The target was the putative Se/S carrier protein-like domain-containing protein from Clostridium.

Target sequence: MGNKRYYILFPSHTEGMKMEKLLKGSKLEYTIVPTPREISSCCGISIMYSKKDEEEIKLMARQHNVKTLGFHCVDKKIVNPYL

Starting antibody Fv, with the heavy chain (HC) and light chain (LC) each numbered sequentially: VH: EVQLVESGGGLVQPGGSLRLSCAASGFNYNLPLMNWVRQAPGKGLEWVGEIIKLTNGTTTHYAESVKGRFTISRDDSKNSLYLQMNSLKTEDTAVYYCAREDLPGTGEKELGSDEKPWGQGTTVTVSS VL: DIVMTQTPLSLSVTPGQPASISCKSSQSVLFSVNISLLNWVLQKPGQSPQRLIYEASNRDSGVPDRFSGSGSGTDFTLKISRVEAEDVGVYYCMQYLRPVTFGQGTKLEIK

A model of the two together, with the target as the first chain:
């Protein structure tokens, strides 16, 4: 697994819950997480997803009129404790 | 190179039927959103319909002018998209294109530099 | 349905001169704050349509940098900084936030 993580941001909790319900019904992998500071200076929740599912998730958002603040990639550095 | 190739066009009388095919050649056929678009002689582009493949199901949508007469389907084992056209009218005379649209916000890298989102078209003529 | 309105419907341009085409949608085509689902498509004479600009402002691979797209939401512009003979054809704006709709097309000719 690379260092990259992929997140969906939302303008409101209502839109985030809409997307979460769609993902729950789809059996696609996702996790509700605090929005990473790298892509927002304020608090909030976002949805972390697998890059391989991004096309489908964007089509689901389009099809169901889910408003987002975008799909973001964050490069997370993993510290190797044995070096 | 990924290509979309339409076929099955021809001359047909009003009220007749025709089935168009769109074959994806090259690499991976995983194209979740496909469209049919047509262009009547001397006219602009007109959307005909779409097929959307999601993990939890496949949906289709159609332009009002063709709803109830045209059916879009796909066969993933053959990397093919189909347009079944029934009850054809003279106003259905057009070049028919299959086209892909990529996902929002990822067009630059997801469509490799050699990928073309439009096929070459197949001609349908509906005439007595 | 989202209606796409292009102006002008026809342009006649001297080679080397700029050209500008406007496209307006009846409803916002924003997918997200920075992403409008709006493409510009060129159909050259005798050819199938080809994508020039995606998401309002991004040039497709192989498209010359004299083409630029701008705008967001409902108002979009395609500009050609210096028209060349190979640019002749019909330019369409196209939205795909909802089932696809096209503008009427703008025919570009060389004067």
């Amino acid at each position: 697994m690379g260092n990259k993580r992929y997140y969906i941001l939302f303008p409101s909790h209502t839109e985030g819950m809409k997307m979460e319900k769609l993902l729950k019904g789809s059996k696609l992998e996702y996790t509700i997480v605090p929005t990473p500071r790298e892509i927002s200076s304020c608090c909030g929740i976002s949805i972390m997803y697998s890059k391989k599912d991004e096309e489908e998730i964007k089509l689901m958002a389009r099809q169901h009129n889910v408003k987002t603040l975008g799909f973001h990639c964050v490069d997370k550095k993993i510290v190797n404790p044995y070096l | 190179e990924v290509q979309l190739v339409e076929s099955g066009g021809g001359l047909v009388q009003p009220g007749g039927s025709l089935r168009l095919s769109c074959a994806a050649s090259g690499f991976n056929y995983n194209l979740p959103l496909m469209n049919w678009v047509r262009q009547a002689p001397g006219k602009g582009l007109e959307w005909v319909g779409e097929i959307i493949k999601l993990t939890n199901g496949t949906t289709t949508h159609y332009a009002e002018s063709v709803k109830g007469r045209f059916t879009i389907s796909r066969d993933d084992s053959k990397n093919s998209l189909y347009l079944q056209m029934n009850s054809l009218k003279t106003e259905d005379t057009a070049v028919y294109y299959c086209a892909r649209e990529d996902l929002p916000g990822t067009g630059e890298k997801e469509l490799g530099s050699d990928e073309k989102p439009w096929g070459q078209g197949t001609t349908v003529t509906v005439s007595s | 349905d989202i209606v796409m309105t292009q102006t002008p419907l026809s342009l006649s341009v001297t080679p080397g001169q700029p050209a500008s085409i406007s496209c307006k949608s009846s409803q916002s085509v924003l997918f997200s704050v920075n992403i409008s689902l709006l493409n510009w498509v060129l159909q050259k004479p005798g050819q199938s349509p080809q994508r020039l600009i995606y998401e309002a402002s991004n040039r497709d691979s192989g498209v010359p940098d004299r083409f630029s797209g701008s705008g967001s939401g409902t108002d979009f512009t395609l500009k050609i900084s210096r028209v060349e003979a190979e640019d002749v054809g019909v330019y369409y704006c196209m939205q795909y936030l909802r089932p696809v709709t096209f503008g009427q097309g703008t025919k570009l000719e060389i004067k």

Every gain, loss and neutral result below, like every structure, was computed rather than measured.

## Round 1: CDR-L3

The first mutations were LC Y96R/R98W, at two residues that made backbone hydrogen bonds to target R62. Predicted affinity was essentially unchanged, and the starting sequence remained the working design. LC R96 kept its bond but brought a positive charge near target R62, while LC W98 only grazed target N65. Heavy-chain packing also rearranged, so gains and losses may have cancelled.

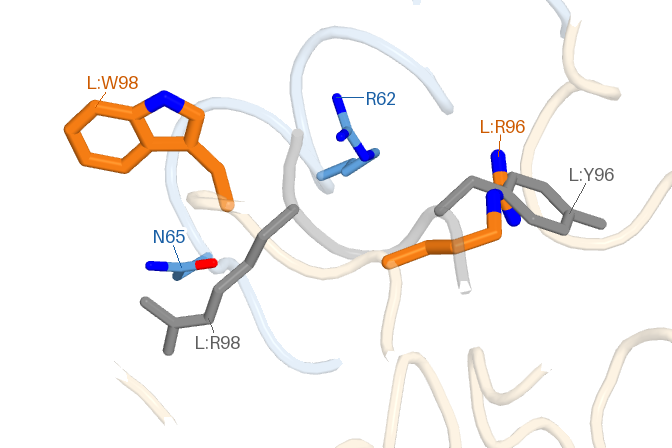
LC Y96R/R98W beside target R62 and N65, with old side chains gray, new ones orange and target residues blue. Only one of the repeated predictions is pictured each time, with dashes for its possible hydrogen bonds; a bond that most other predictions lack is treated as absent in the text.

## Round 2: CDR-L1

LC F31L/S32R replaced a ring lying against target K58, A61, R62 and F71, and a serine at the fringe of target residues 68–70. The pair was expected to hurt and was dropped. No reliable binding geometry emerged, so loss of the broad aromatic surface was only a possible cause.

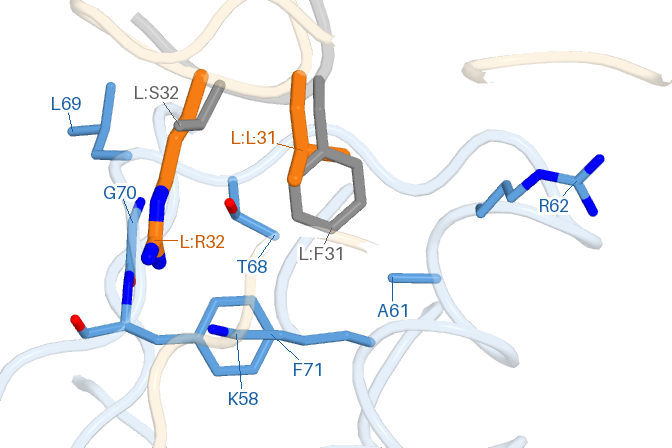
LC F31L/S32R, overlaid on the earlier pose, near target K58, A61, R62 and F71.

## Round 3: CDR-H3 and CDR-L3

HC L103F was combined with LC Y96W. The leucine had rested against target E55, and the tyrosine had made a backbone hydrogen bond to target R62. Predicted affinity increased greatly, and this became the working design.

HC F103 spread across target E55, K58 and L59 and added a backbone bond to E55. LC W96 kept its bond and now also packed against target R62. Elsewhere, HC I52 reached target Q63, and HC T106 formed backbone bonds to target K51 and E54. Flat rings suit the long aliphatic stems of charged side chains, which probably contributed, although neither mutation was tested alone.

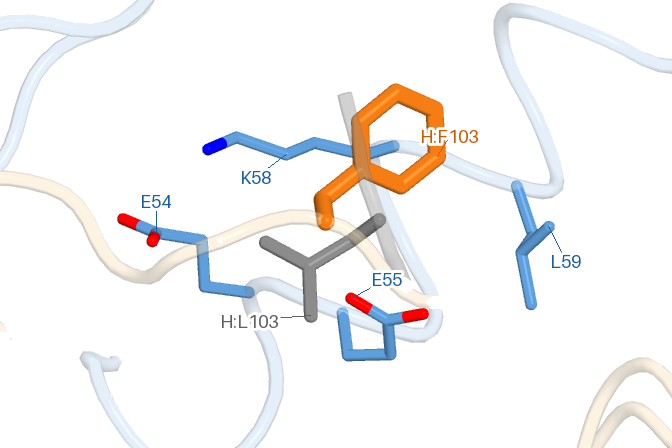
HC L103F with target E54, E55, K58 and L59.

## Round 4: Three tyrosines and a glutamate

Next came HC T106Y/E108Y with LC S32E/R98Y. In CDR-H3, T106 had nestled against target Y6 and residues 71–73 while hydrogen bonding to K51, E54 and K58; HC E108 had no lasting partner. LC S32 was peripheral, and LC R98 bonded to target R62 and N65.

The set was predicted to diminish binding and was not kept. LC E32 gained contact with target G70, but HC Y106 merely brushed target E55, and HC P104 lost its bond to target K58. Tyrosine may have been too bulky for the threonine's niche.

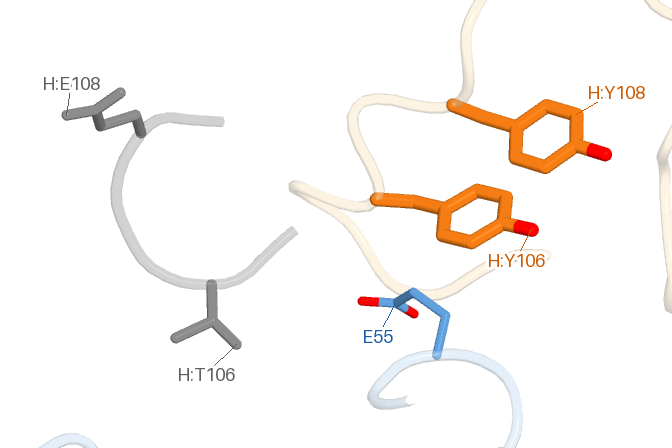
HC T106Y/E108Y near target E55, with the old binder overlaid on the new pose.

## Round 5: Polar residues in three loops

HC I52Q/T106K/E108D and LC L97D altered the same CDR-H3 pair, a CDR-H2 contact with target Q63 and a CDR-L3 residue bonded to target R62. They were predicted to destabilize the complex severely and were discarded. The antibody shifted: HC K106 disengaged, and HC F103 lost its bond to target E55 and its packing against K58. New hydrogen bonds from HC Q52 and a salt bridge from LC D97 to target K67 apparently could not compensate.

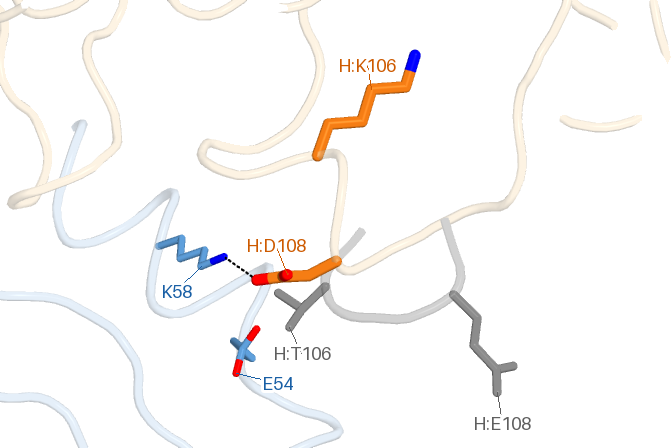
HC T106K/E108D near target E54 and K58, with the old binder overlaid on the new pose.

## Round 6: Serine and valine

HC N30S/T106V changed a CDR-H1 residue with no stable contact, along with the nestled threonine. The computed effect was neutral, and the working design stood. Valine, similar in shape to threonine, preserved the packing and the backbone bond to target E54, suggesting that the hydroxyl was dispensable.

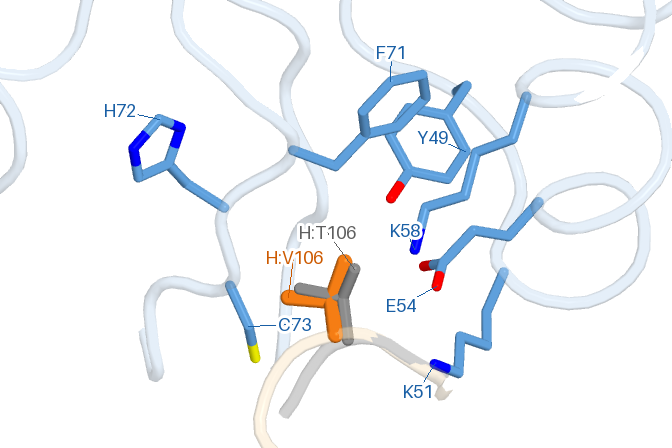
HC T106V among target K51, E54, K58 and residues 71–73.

## Round 7: CDR-H1 and CDR-H3

In HC P32K/G105D/G107Q/E108Q, the proline had lain against target L59, the glycines had skimmed the target, and the glutamate was free. These mutations were predicted to boost binding and were carried forward.

HC K32 retained contact with target L59 and both packed against and formed a salt bridge with target E56. Lysine's hydrocarbon stem and charged tip plausibly suited this mixed patch, though its contribution was not isolated. The new CDR-H3 residues made little contact, and HC P104 and T106 lost their backbone bonds to the target, which were evidently not essential.

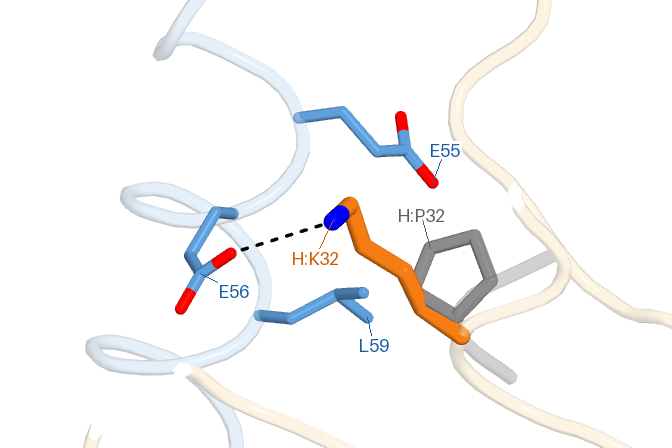
HC P32K with target E55, E56 and L59.

## Round 8: CDR-L1 and two heavy-chain sites

HC I52T/T106S accompanied LC F31N/V33P. The heavy-chain residues had touched target Q63 and E54, LC F31 covered its patch around target A61 and F71, and LC V33 met target L69. Predicted affinity decreased sharply, and the variant was set aside. HC T52 and LC P33 kept their partners, but LC N31 left the patch and only grazed target T68. Loss of the ring was the likeliest cause.

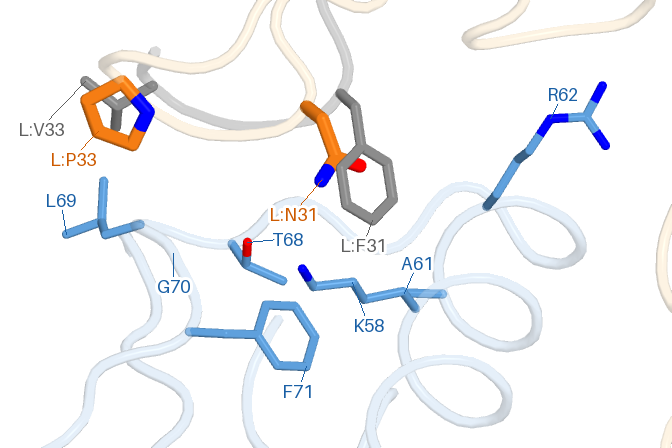
LC F31N/V33P near target A61, R62, T68, L69 and F71.

## Round 9: Valine and glycine

HC T106V and LC P99G replaced a threonine now packed only against target E54 and a CDR-L3 proline glancing off target R62. Modelled binding held steady, and neither was adopted. HC V106 had no lasting contact and LC R98 lost its backbone bond to target R62, so both interactions seemed minor.

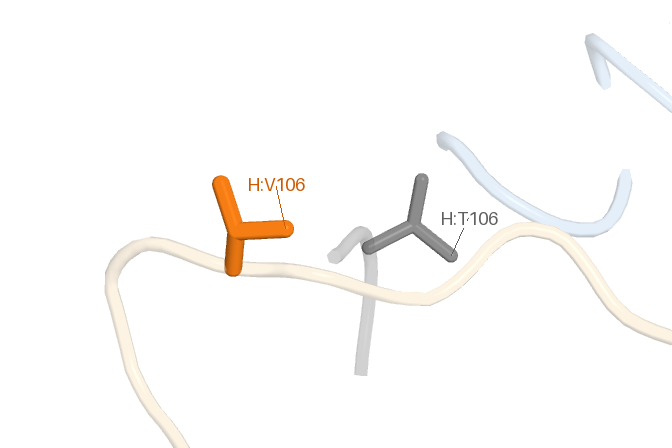
HC T106V, with the old binder overlaid on the new pose and no target residue near enough to draw.

## Round 10: Serine and glutamine

HC N30S/P104Q involved two loop residues that by now had no stable target partner. The pair was expected neither to help nor to hurt, and was not retained. HC S30 just reached target E55 and HC Q104 stayed clear, consistent with positions at the rim.

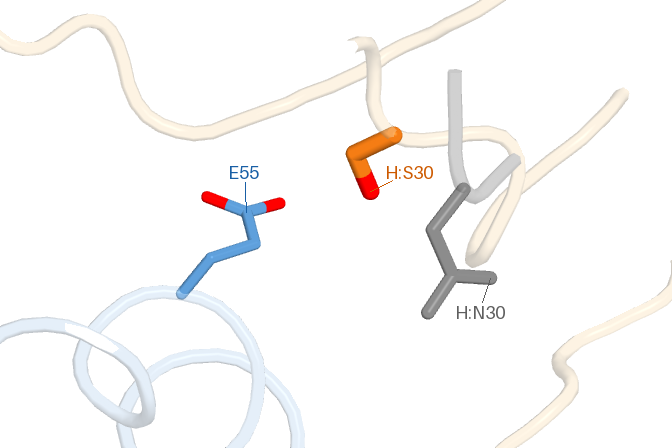
HC N30S beside target E55.

## Round 11: Two acidic residues

HC L33D/N56E replaced a CDR-H1 leucine resting on target L59 and a CDR-H2 asparagine loosely adjoining target G25, E56, M60 and H64. The mutations were predicted to destabilize the complex strongly and were rejected. The antibody could not be placed reliably, but lost hydrophobic contact and added negative charge near target E56 were both plausible causes.

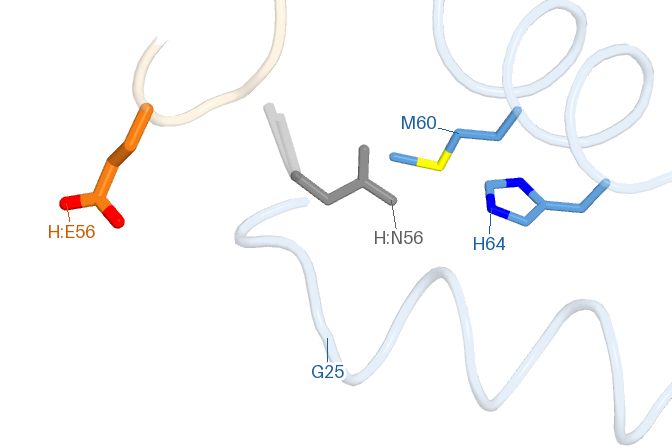
HC N56E, overlaid on the earlier pose, near target G25, M60 and H64.

## Round 12: CDR-H1 and CDR-H2

HC N30S/I52V paired the rim mutation with a shortening of the isoleucine that touched target Q63. Predicted affinity stayed level, leaving the working design in place. Valine still reached target Q63, so the extra carbon appeared unnecessary.

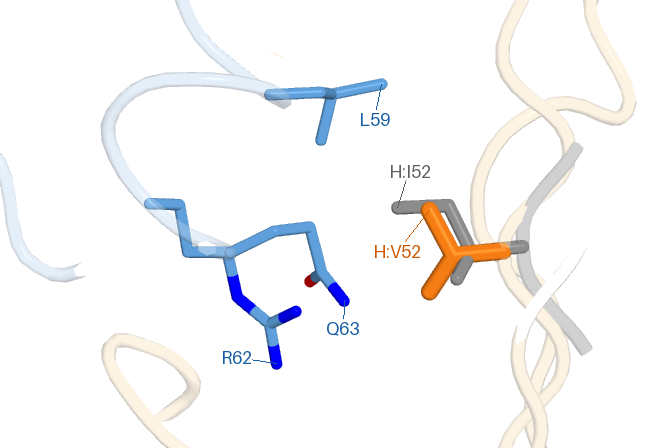
HC I52V with target L59, R62 and Q63.

## Round 13: CDR-H3 and CDR-L1

HC D102T/F103Y/T106S was joined by LC F31L. HC D102 had sat near the like-charged target E55, HC T106 touched target E54, and both phenylalanines leaned on the target helix around K58. The combination was expected to hurt badly and went no further.

HC T102 gained a hydrogen bond to target E55, while HC Y103 kept its packing but lost its backbone bond. LC L31 failed to reach target F71. These modest changes did not fully explain so large an effect, although replacing LC F31 again coincided with a predicted loss.

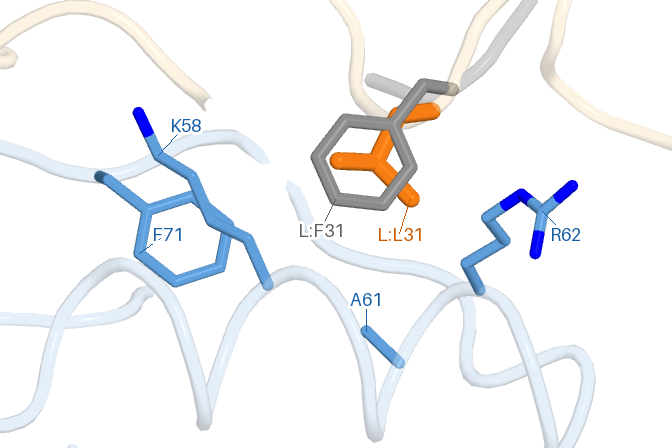
LC F31L with target K58, A61, R62 and F71.

## Round 14: Around target R62

HC E50D/I52G and LC W96D/R98Y changed the glutamate that formed a salt bridge with target R62, the isoleucine on target Q63, and two residues with backbone bonds to that arginine. Predicted affinity decreased steeply, and the set was abandoned.

In a shifted pose, LC D96 formed its own salt bridge to target R62, and LC Y98 engaged target R62, Q63 and N65. However, the shorter HC D50 lost the original bridge, and HC K32 and F103 lost some packing. The new contacts probably came at the expense of the overall fit.

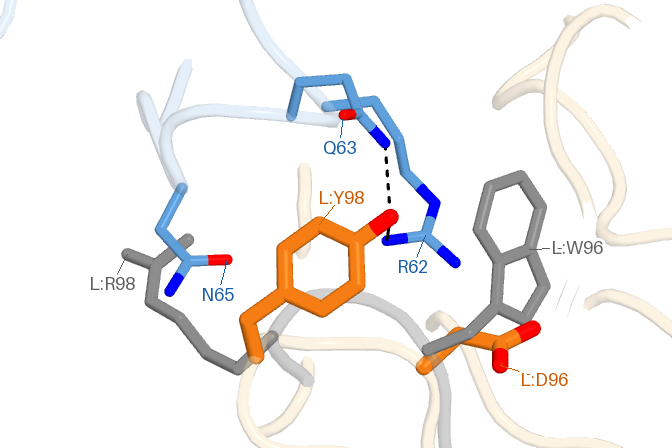
LC W96D/R98Y near target R62, Q63 and N65, with the old binder overlaid on the new pose.

## Round 15: Arginine and valine

HC F103R/T106V exchanged the ring spanning target E55, K58 and L59, and the threonine on target E54. This was predicted to diminish binding greatly and was not kept. HC R103 lost the ring's contacts and placed a positive charge near target K58. Since HC T106V had twice been tolerated, the arginine was probably responsible.

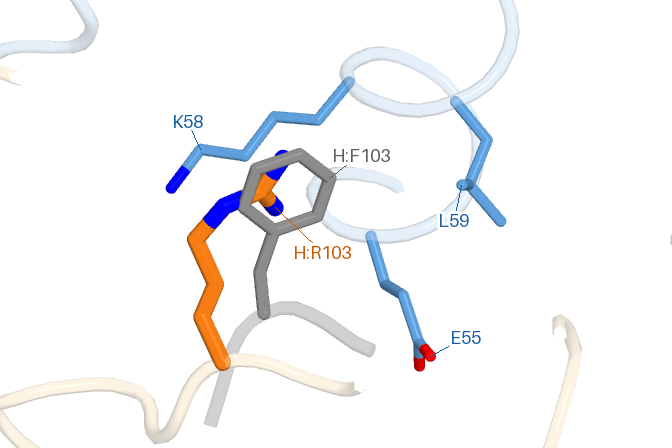
HC F103R with target E55, K58 and L59.

## Round 16: CDR-H2 and CDR-H3

In HC L54I/N56G/T106P/Q107G, the leucine had covered target E56, L59 and M60, the threonine met target E54, and the others made glancing contacts. No appreciable change in binding was predicted, so the working design remained. HC I54 preserved the packing and added target Q63, perhaps offsetting the disengagement of the other three and some lost packing on target E56.

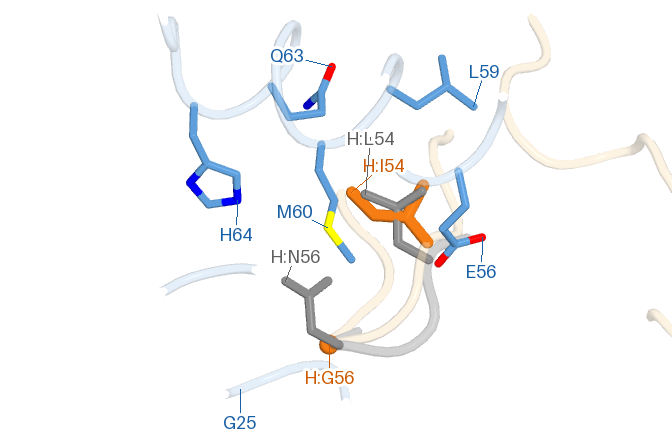
HC L54I/N56G near target E56, L59, M60 and Q63.

## Round 17: Two amides

HC Q107N and LC L97Q replaced residues that only brushed target E55 and R62, respectively. Computed affinity was much the same, and neither was taken up. Both new side chains remained marginal, which probably explained the tolerance.

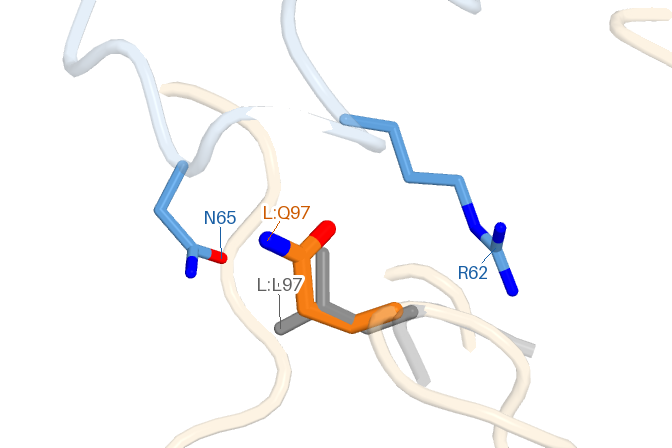
LC L97Q beside target R62 and N65.

## What the target favored

The best design came from round 7 and carried HC P32K/L103F/G105D/G107Q/E108Q with LC Y96W. It had a confidently modelled interface and was predicted to bind far better than the starting antibody.

Final sequence: VH: EVQLVESGGGLVQPGGSLRLSCAASGFNYNLKLMNWVRQAPGKGLEWVGEIIKLTNGTTTHYAESVKGRFTISRDDSKNSLYLQMNSLKTEDTAVYYCAREDFPDTQQKELGSDEKPWGQGTTVTVSS VL: DIVMTQTPLSLSVTPGQPASISCKSSQSVLFSVNISLLNWVLQKPGQSPQRLIYEASNRDSGVPDRFSGSGSGTDFTLKISRVEAEDVGVYYCMQWLRPVTFGQGTKLEIK

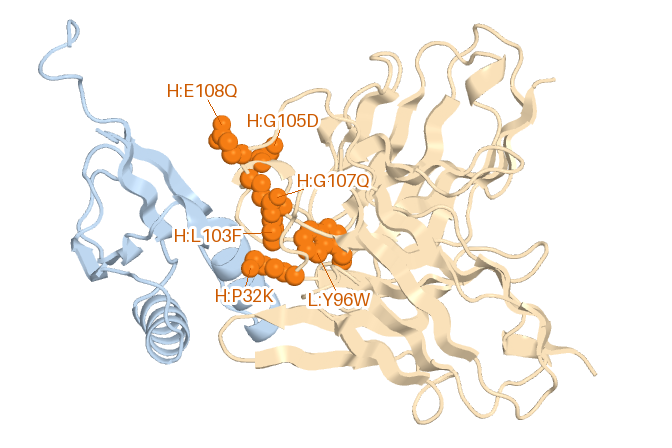
The final complex, with the target pale blue, the binder pale orange and side chains that differed from the start as orange spheres.

The predictions favored aromatic side chains along the target helix: HC F103 over E55, K58 and L59, LC W96 against R62, and LC F31 spanning from the helix to F71. They also favored complementary charges with enough reach, namely HC K32 for target E56 and HC E50 for target R62. Aliphatic residues at HC 33, 52 and 54 covered target L59, M60 and Q63, with conservative swaps tolerated at the latter two. Because mutations always came in groups, these assignments remained inferences.

The predictions disfavored variants that replaced either phenylalanine, put a positive charge at HC 103, introduced acids at HC 33 and 56 together, or placed tyrosine or lysine at HC 106. Variants that shifted the pose fared poorly even when they gained a new salt bridge.